User: The target is a bacterial protein containing a HicB-like antitoxin domain, and the binder is an antibody Fv.

Target sequence: MKTLNDYMKMSYRMEIVEDKDEGGYVVSYPDLPGCITCGKTIEDAVVNAVDAKKAWIEAALEEGIEIHEPDNLEDYLQMSSTFLHC

Starting design: VH: QVQLVQSGAEVKKPGASVKVSCKASGYTSTNAIVNWMRQAPGQGLEWMGWIYVNDDSTKYADKFQGRVTFTLDTSISTAYMELSRLRSDDTAVYYCARRDLLDRAREYWGQGTLVTVSS VL: DVVMTQSPLSLPVTLGQPASISCRSSQSLLGDGGYNLLHWYLQKPGQSPQLLIYKASNRASGVPDRFSGSGSGTDFTLKISRVEAEDVGVYYCMQYRQFPFTFGQGTKLEIK

Here is the predicted structure of the unmutated complex.
Amino acid sequence: MKTLNDYMKMSYRMEIVEDKDEGGYVVSYPDLPGCITCGKTIEDAVVNAVDAKKAWIEAALEEGIEIHEPDNLEDYLQMSSTFLHC
Amino acid sequence: QVQLVQSGAEVKKPGASVKVSCKASGYTSTNAIVNWMRQAPGQGLEWMGWIYVNDDSTKYADKFQGRVTFTLDTSISTAYMELSRLRSDDTAVYYCARRDLLDRAREYWGQGTLVTVSS
Amino acid sequence: DVVMTQSPLSLPVTLGQPASISCRSSQSLLGDGGYNLLHWYLQKPGQSPQLLIYKASNRASGVPDRFSGSGSGTDFTLKISRVEAEDVGVYYCMQYRQFPFTFGQGTKLEIK
């Protein structure tokens, strides 16, 4: 049984879209359906997205909803040949 | 204001099936779980299972596994509970309750649907 | 199945006095996130149940602060600091730590 901490360590990709009309940024997690938030700056949106991920996973664990793991490991392995070091 | 309105009372004979609807209004999120409970006359609450609105996944209490089916029609914001092979001890008020995954402080309940099973 | 045991099953109380309801589970309700996965509900006469307390100690939206929940593991308590006429009904605890989710038998609170 995986825990909240286990899921928080997994590489769930974020999708960030600028809302030119209302301002700010909308962030969603494609692999966590309905886990969506926003922020006025990119920095705020990402912080809010990490908080939303935690809340979503906590609720799913509490209710017993299946949490899909990110299925982009092979994409990550392909990216590792790029030597991007942050 | 989220409201849940359930279908009307039903009288059924043993061996029949019943399908109770639960229509939500006043909301825009599909990130919710719908629980189904029942309450026999003069008795306490019994959890039957849930359906997750985002992906239609279900969990049924073992007691009802094989007799109960939960479905959704998201185009009209309606959840359904179908219970088959009815028997007299299925007589109860059936409730739906809806809860958003990201709003844990709120839970909305339908008004209940009386299902009477008699010969 | 996790068995939820409430006491008392009948609770006559004088208006303005405190009330206390106990709920015990046959297994620990402590979840991975450090929260106890237990709710309290009130079913007023002729009404659907309503959420009072979630995760053992958090008041649901719109619930007066005279209601409080406490406890951990297997022993939980709902307290009403000053009972009002609108508090009449049947109180249920429910666990959602483990399938199937289960309710206590209910505690009927009445004004004497």

What is the site like?

Reply: It combines a helix bearing W56, A59 and the acidic E58, E62 and E63 with loop residues P33, G34, G64 and I65. Target residues have no prefix, H: and L: mark the binder's heavy and light chains, and numbering is sequential along each chain. The structures are models, so every effect on binding is predicted, not measured. Each design is compared with the baseline, the best one so far.

User: In CDR-H1, H:N31 touches G34 and hydrogen-bonds to its backbone. Does H:N31->A reduce predicted affinity?

Reply: No, it raises predicted affinity greatly, and this becomes the baseline. Alanine loses the hydrogen bond but still touches G34, while H:Y52 now meets W56 and hydrogen-bonds to it. The smaller side chain may let that tyrosine settle closer.

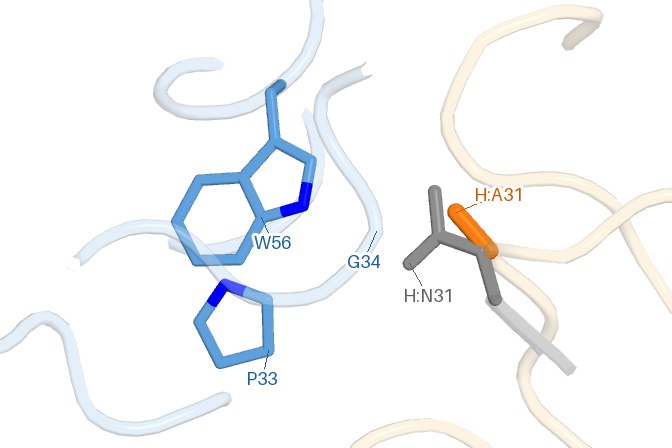
H:N31->A beside P33, G34 and W56, with the old side chain gray, the new one orange and target residues blue. The close-ups each come from a single predicted structure, whose polar contacts are dashed; the text follows the consensus of the predictions, so the two can differ.

User: H:L101 in CDR-H3 rests against W56, A59 and I65. Is H:L101->D modelled as a weaker or stronger partner?

Reply: Much weaker, the prediction suggests, so leucine stays. No reliable pose emerges, probably because burying a charge against this hydrophobic patch is costly.

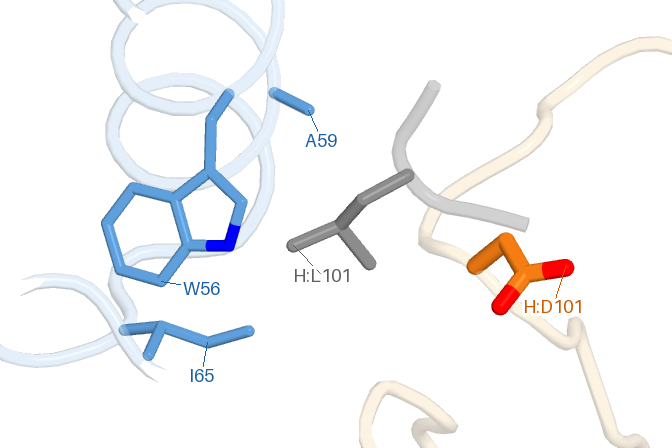
H:L101->D with target residues W56, A59 and I65.

User: H:I33 in CDR-H1 contacts E63 and I65. Would one expect H:I33->Y to bind less well than the baseline?

Reply: Yes, far weaker binding is expected. The binder cannot be placed with confidence; the ring may be too large for the space isoleucine fills.

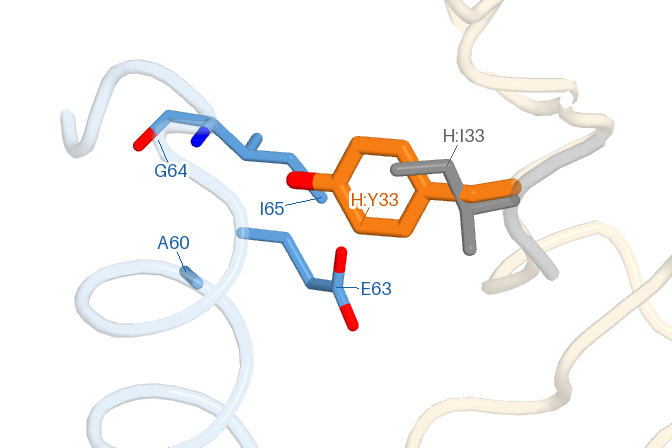
H:I33->Y laid onto the earlier design's pose, near E63, G64 and I65.

User: H:N54 in CDR-H2 lies against P33 and G34. Does H:N54->M lower computed affinity?

Reply: No, computed affinity is about the same, and the baseline stands. Methionine touches the same residues, while L:K55 loses close packing with E62. The flexible chain seems to fit without adding anything.

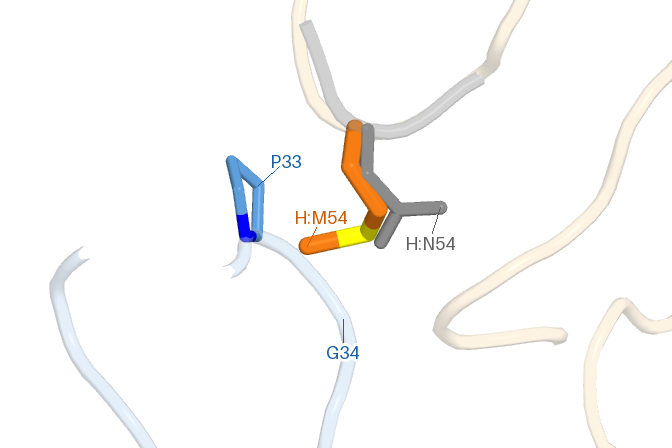
H:N54->M beside P33 and G34.

User: L:F99 in CDR-L3 touches G64. Is L:F99->H predicted to be a weaker or stronger partner?

Reply: Apparently neither, so it is not kept. Histidine trades the G64 contact for a hydrogen bond to the E63 backbone, plausibly an even exchange.

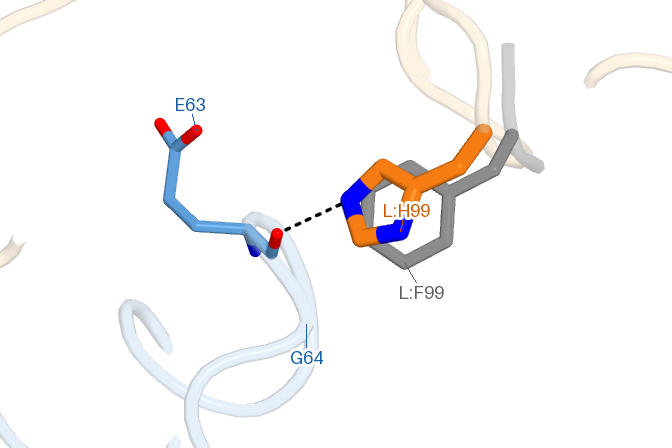
L:F99->H near E63 and G64.

User: In the same loop, L:F101 leans on E63. Would poorer binding be expected from L:F101->Y?

Reply: No, comparable binding is predicted, and phenylalanine stays. Tyrosine hydrogen-bonds to the side chain and backbone of E63, but L:F99 loses G64. That loss, or the cost of stripping water from polar groups, may cancel the gain.

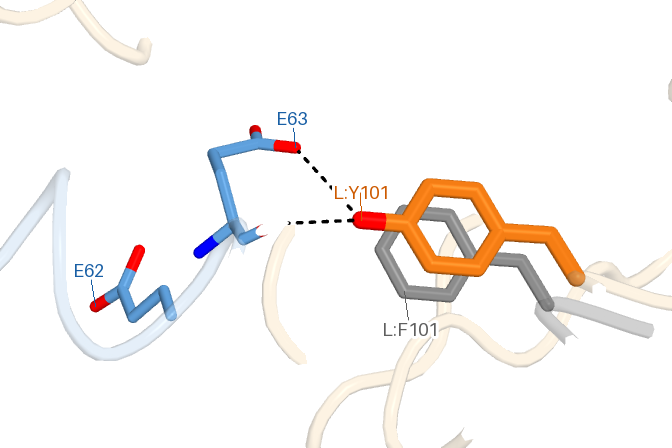
L:F101->Y near E62 and E63.

User: Back at H:N54, next to P33 and G34, does H:N54->L reduce predicted affinity?

Reply: Yes, predicted affinity falls sharply. Leucine touches only P33, H:Y52 loses its hold on W56, and L:K55 packs less closely with E62. Since methionine is tolerated, the likely problem is leucine's bulky branched shape.

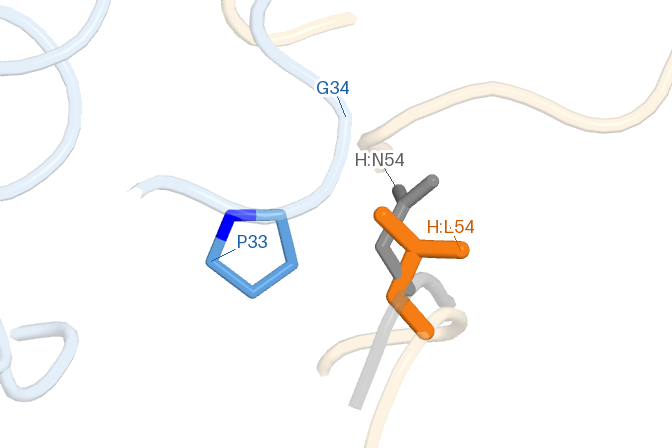
H:N54->L beside P33 and G34.

User: H:L101->Y replaces the leucine against W56, A59 and I65 with an aromatic residue. Is the modelled partner weaker or stronger?

Reply: Far weaker, by the prediction. The binder adopts a different pose, with tyrosine touching C38 and hydrogen-bonding to the G23 backbone. The original patch probably cannot accommodate the ring.

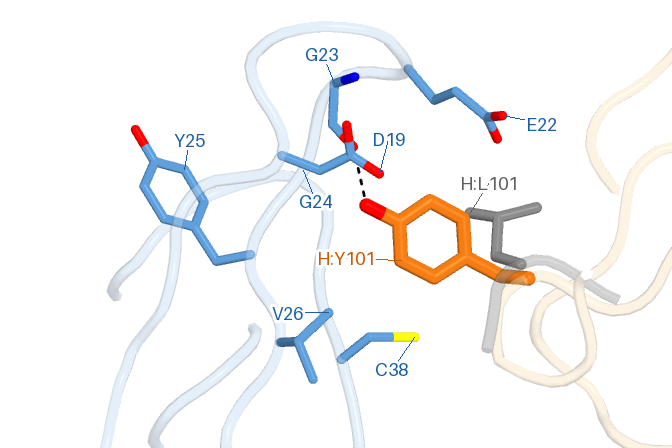
H:L101->Y near G23 and C38, with the old binder laid onto the new pose.

User: H:I33->R puts a positive charge where isoleucine meets E63 and I65. Would one expect it to bind less well?

Reply: Yes, much weaker binding is expected, and no dependable pose results despite the nearby acid. Together with the tyrosine result, this suggests a need for a compact nonpolar side chain.

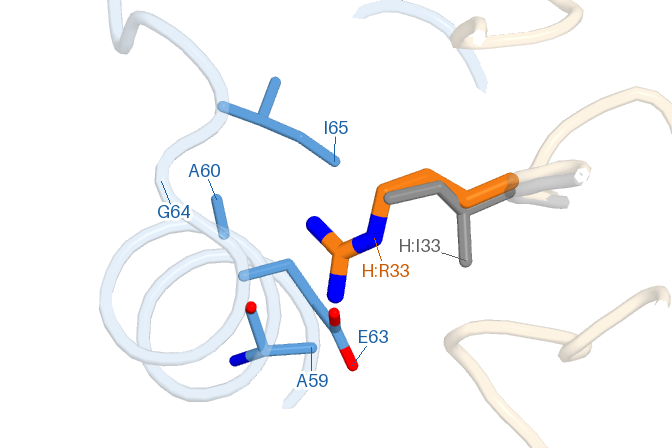
H:I33->R laid onto the earlier design's pose, near A59, E63 and I65.

User: L:G33 in CDR-L1 has no consistent contact with the target. Does L:G33->D reduce computed affinity?

Reply: No, it raises computed affinity and joins H:N31->A in the baseline. The aspartate sits near E58 and E62, where like charges should repel, so the contacts do not explain the gain.

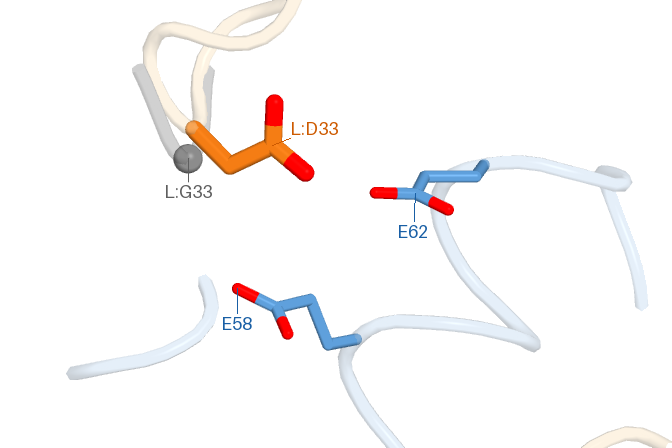
L:G33->D near E58 and E62.

User: L:Y35, also in CDR-L1, only grazes E58 and E62. Is L:Y35->R a weaker or stronger partner in the models?

Reply: Neither, it appears, so the baseline holds. Arginine forms a salt bridge with E62, and H:R99 gains one with E63. Such pairs may only just repay the cost of shedding water.

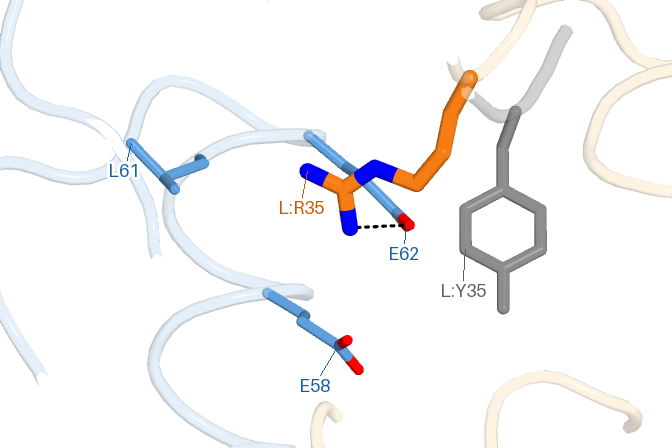
L:Y35->R with E58, L61 and E62.

User: L:K55 in CDR-L2 lies against E62 and forms a salt bridge with it. Is L:K55->Y expected to bind less well than the baseline?

Reply: Yes, weaker binding is predicted. Tyrosine touches E62 and hydrogen-bonds to it but offers no positive charge. E63 also loses its packing and salt bridge with H:R104, while gaining contact with H:W50 and a bridge to H:R99. The original charge pairs seem to be worth more.

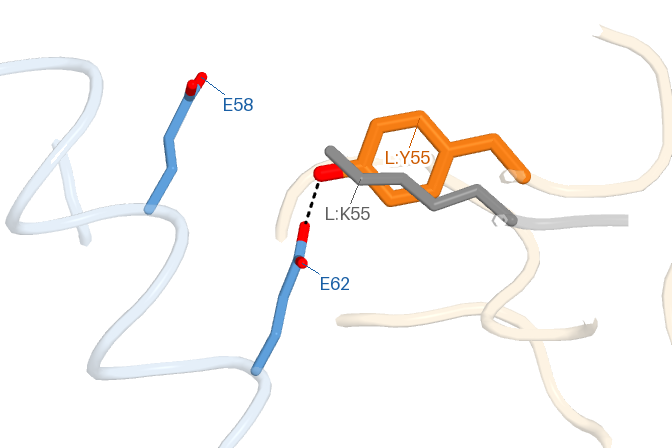
L:K55->Y near E58 and E62.

User: H:N54->A shortens the side chain that touches P33 and G34. Does it lower predicted affinity?

Reply: No, predicted affinity rises, and the mutation enters the baseline. Alanine keeps only the P33 contact, and H:R99 gains a salt bridge with E63. Space here may be tight: alanine fits easily, flat asparagine and flexible methionine adapt, and leucine does not.

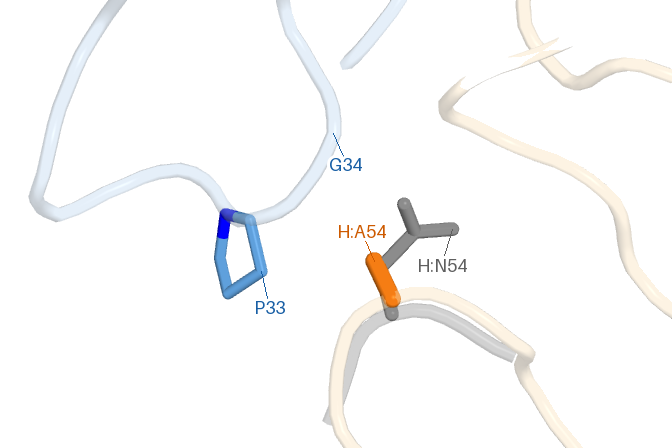
H:N54->A beside P33 and G34.

User: L:Y35->N replaces the tyrosine that brushes E58 and E62. Is the predicted partner weaker or stronger?

Reply: Apparently neither, and tyrosine stays. Asparagine hydrogen-bonds to both glutamates, H:L102 reaches A52, and L:D33 touches E62. However, the salt bridges from H:R99 to E63 and H:R104 to E62 disappear, which may offset those gains.

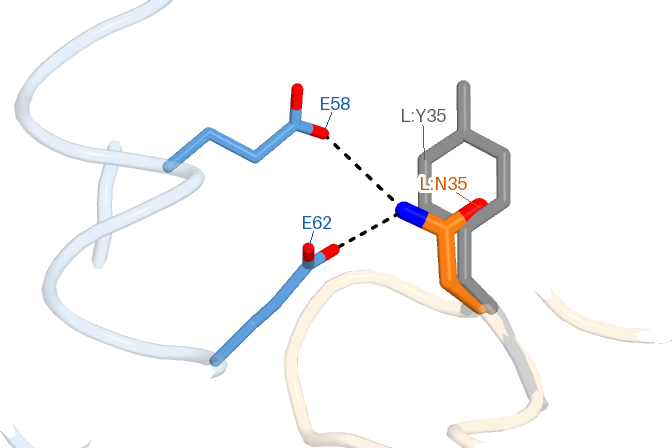
L:Y35->N near E58 and E62.

User: L:L37 in CDR-L1 contacts E62. Would one expect L:L37->D to bind less well than the baseline?

Reply: No, similar binding is expected, and the baseline is unchanged. Aspartate makes no lasting contact, and L:D33 is no longer close to E58. The leucine contact may matter little, or reduced repulsion may compensate for its loss.

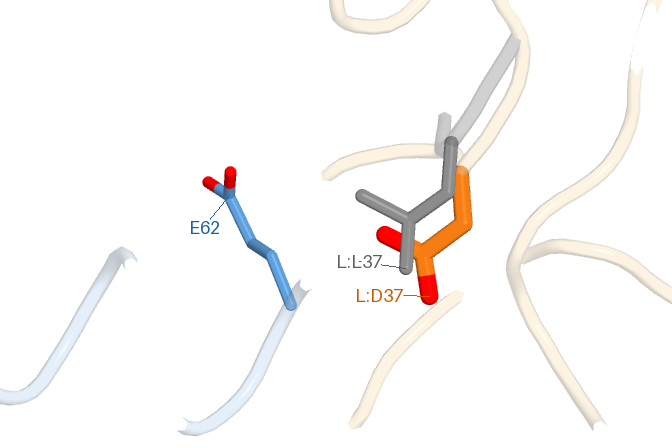
L:L37->D near E62.

User: H:Y52 in CDR-H2 nestles among P33, W56 and I65, hydrogen-bonding to W56 and the P33 backbone. Does H:Y52->M reduce modelled affinity?

Reply: Yes, modelled affinity drops. Methionine retains only a nonpolar contact with W56, while H:I33 loses E63 and H:W50 loses G64. Tyrosine's ring and hydroxyl probably let it engage the target's loops and helix together.

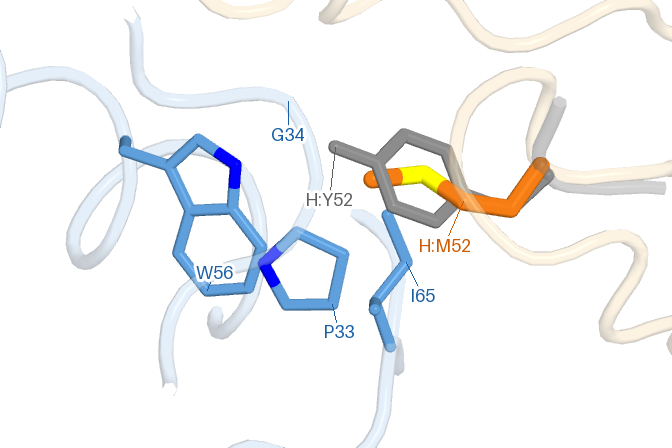
H:Y52->M with P33, G34, W56 and I65.

User: Which design is best overall?

Reply: H:N31->A + L:G33->D + H:N54->A, which is predicted to bind far better than the starting design.

Its sequence: VH: QVQLVQSGAEVKKPGASVKVSCKASGYTSTAAIVNWMRQAPGQGLEWMGWIYVADDSTKYADKFQGRVTFTLDTSISTAYMELSRLRSDDTAVYYCARRDLLDRAREYWGQGTLVTVSS VL: DVVMTQSPLSLPVTLGQPASISCRSSQSLLGDDGYNLLHWYLQKPGQSPQLLIYKASNRASGVPDRFSGSGSGTDFTLKISRVEAEDVGVYYCMQYRQFPFTFGQGTKLEIK

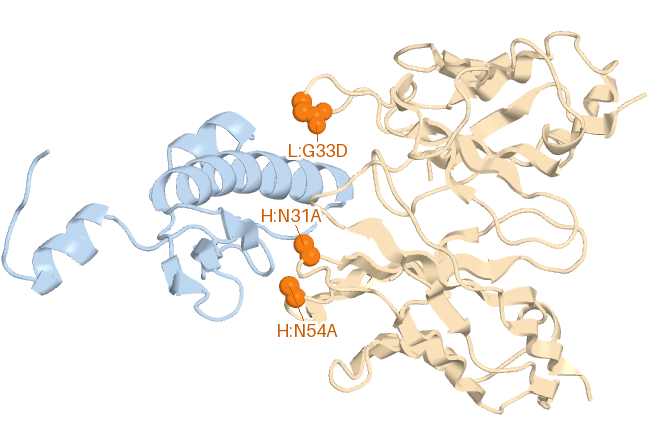
The whole final complex, target pale blue and binder pale orange, with the side chains of H:A31, H:A54 and L:D33 as orange spheres.

User: What does this target want from a binder?

Reply: The predictions favor a closely fitted hydrophobic center, with H:L101 against W56, A59 and I65, and H:I33 beside I65. At H:52 they favor tyrosine, which supplies both packing and hydrogen bonds. H:W50 and H:L102 also line this surface, though no mutation tests them. Beside P33 and G34, small side chains do best, with alanine preferred at H:31 and H:54.

Along the helix's acidic face, the predictions favor keeping a positive charge at L:55, in an interface where H:R99 and H:R104 also form salt bridges. Aspartate is preferred to glycine at L:33 for reasons the contacts leave unclear. The polar replacements at L:35, L:37, L:99 and L:101 make little difference, so an added hydrogen bond or salt bridge does not by itself improve predicted binding.

Above all, the predictions favor avoiding charged or large aromatic residues at H:33 and H:101, and leucine at H:54.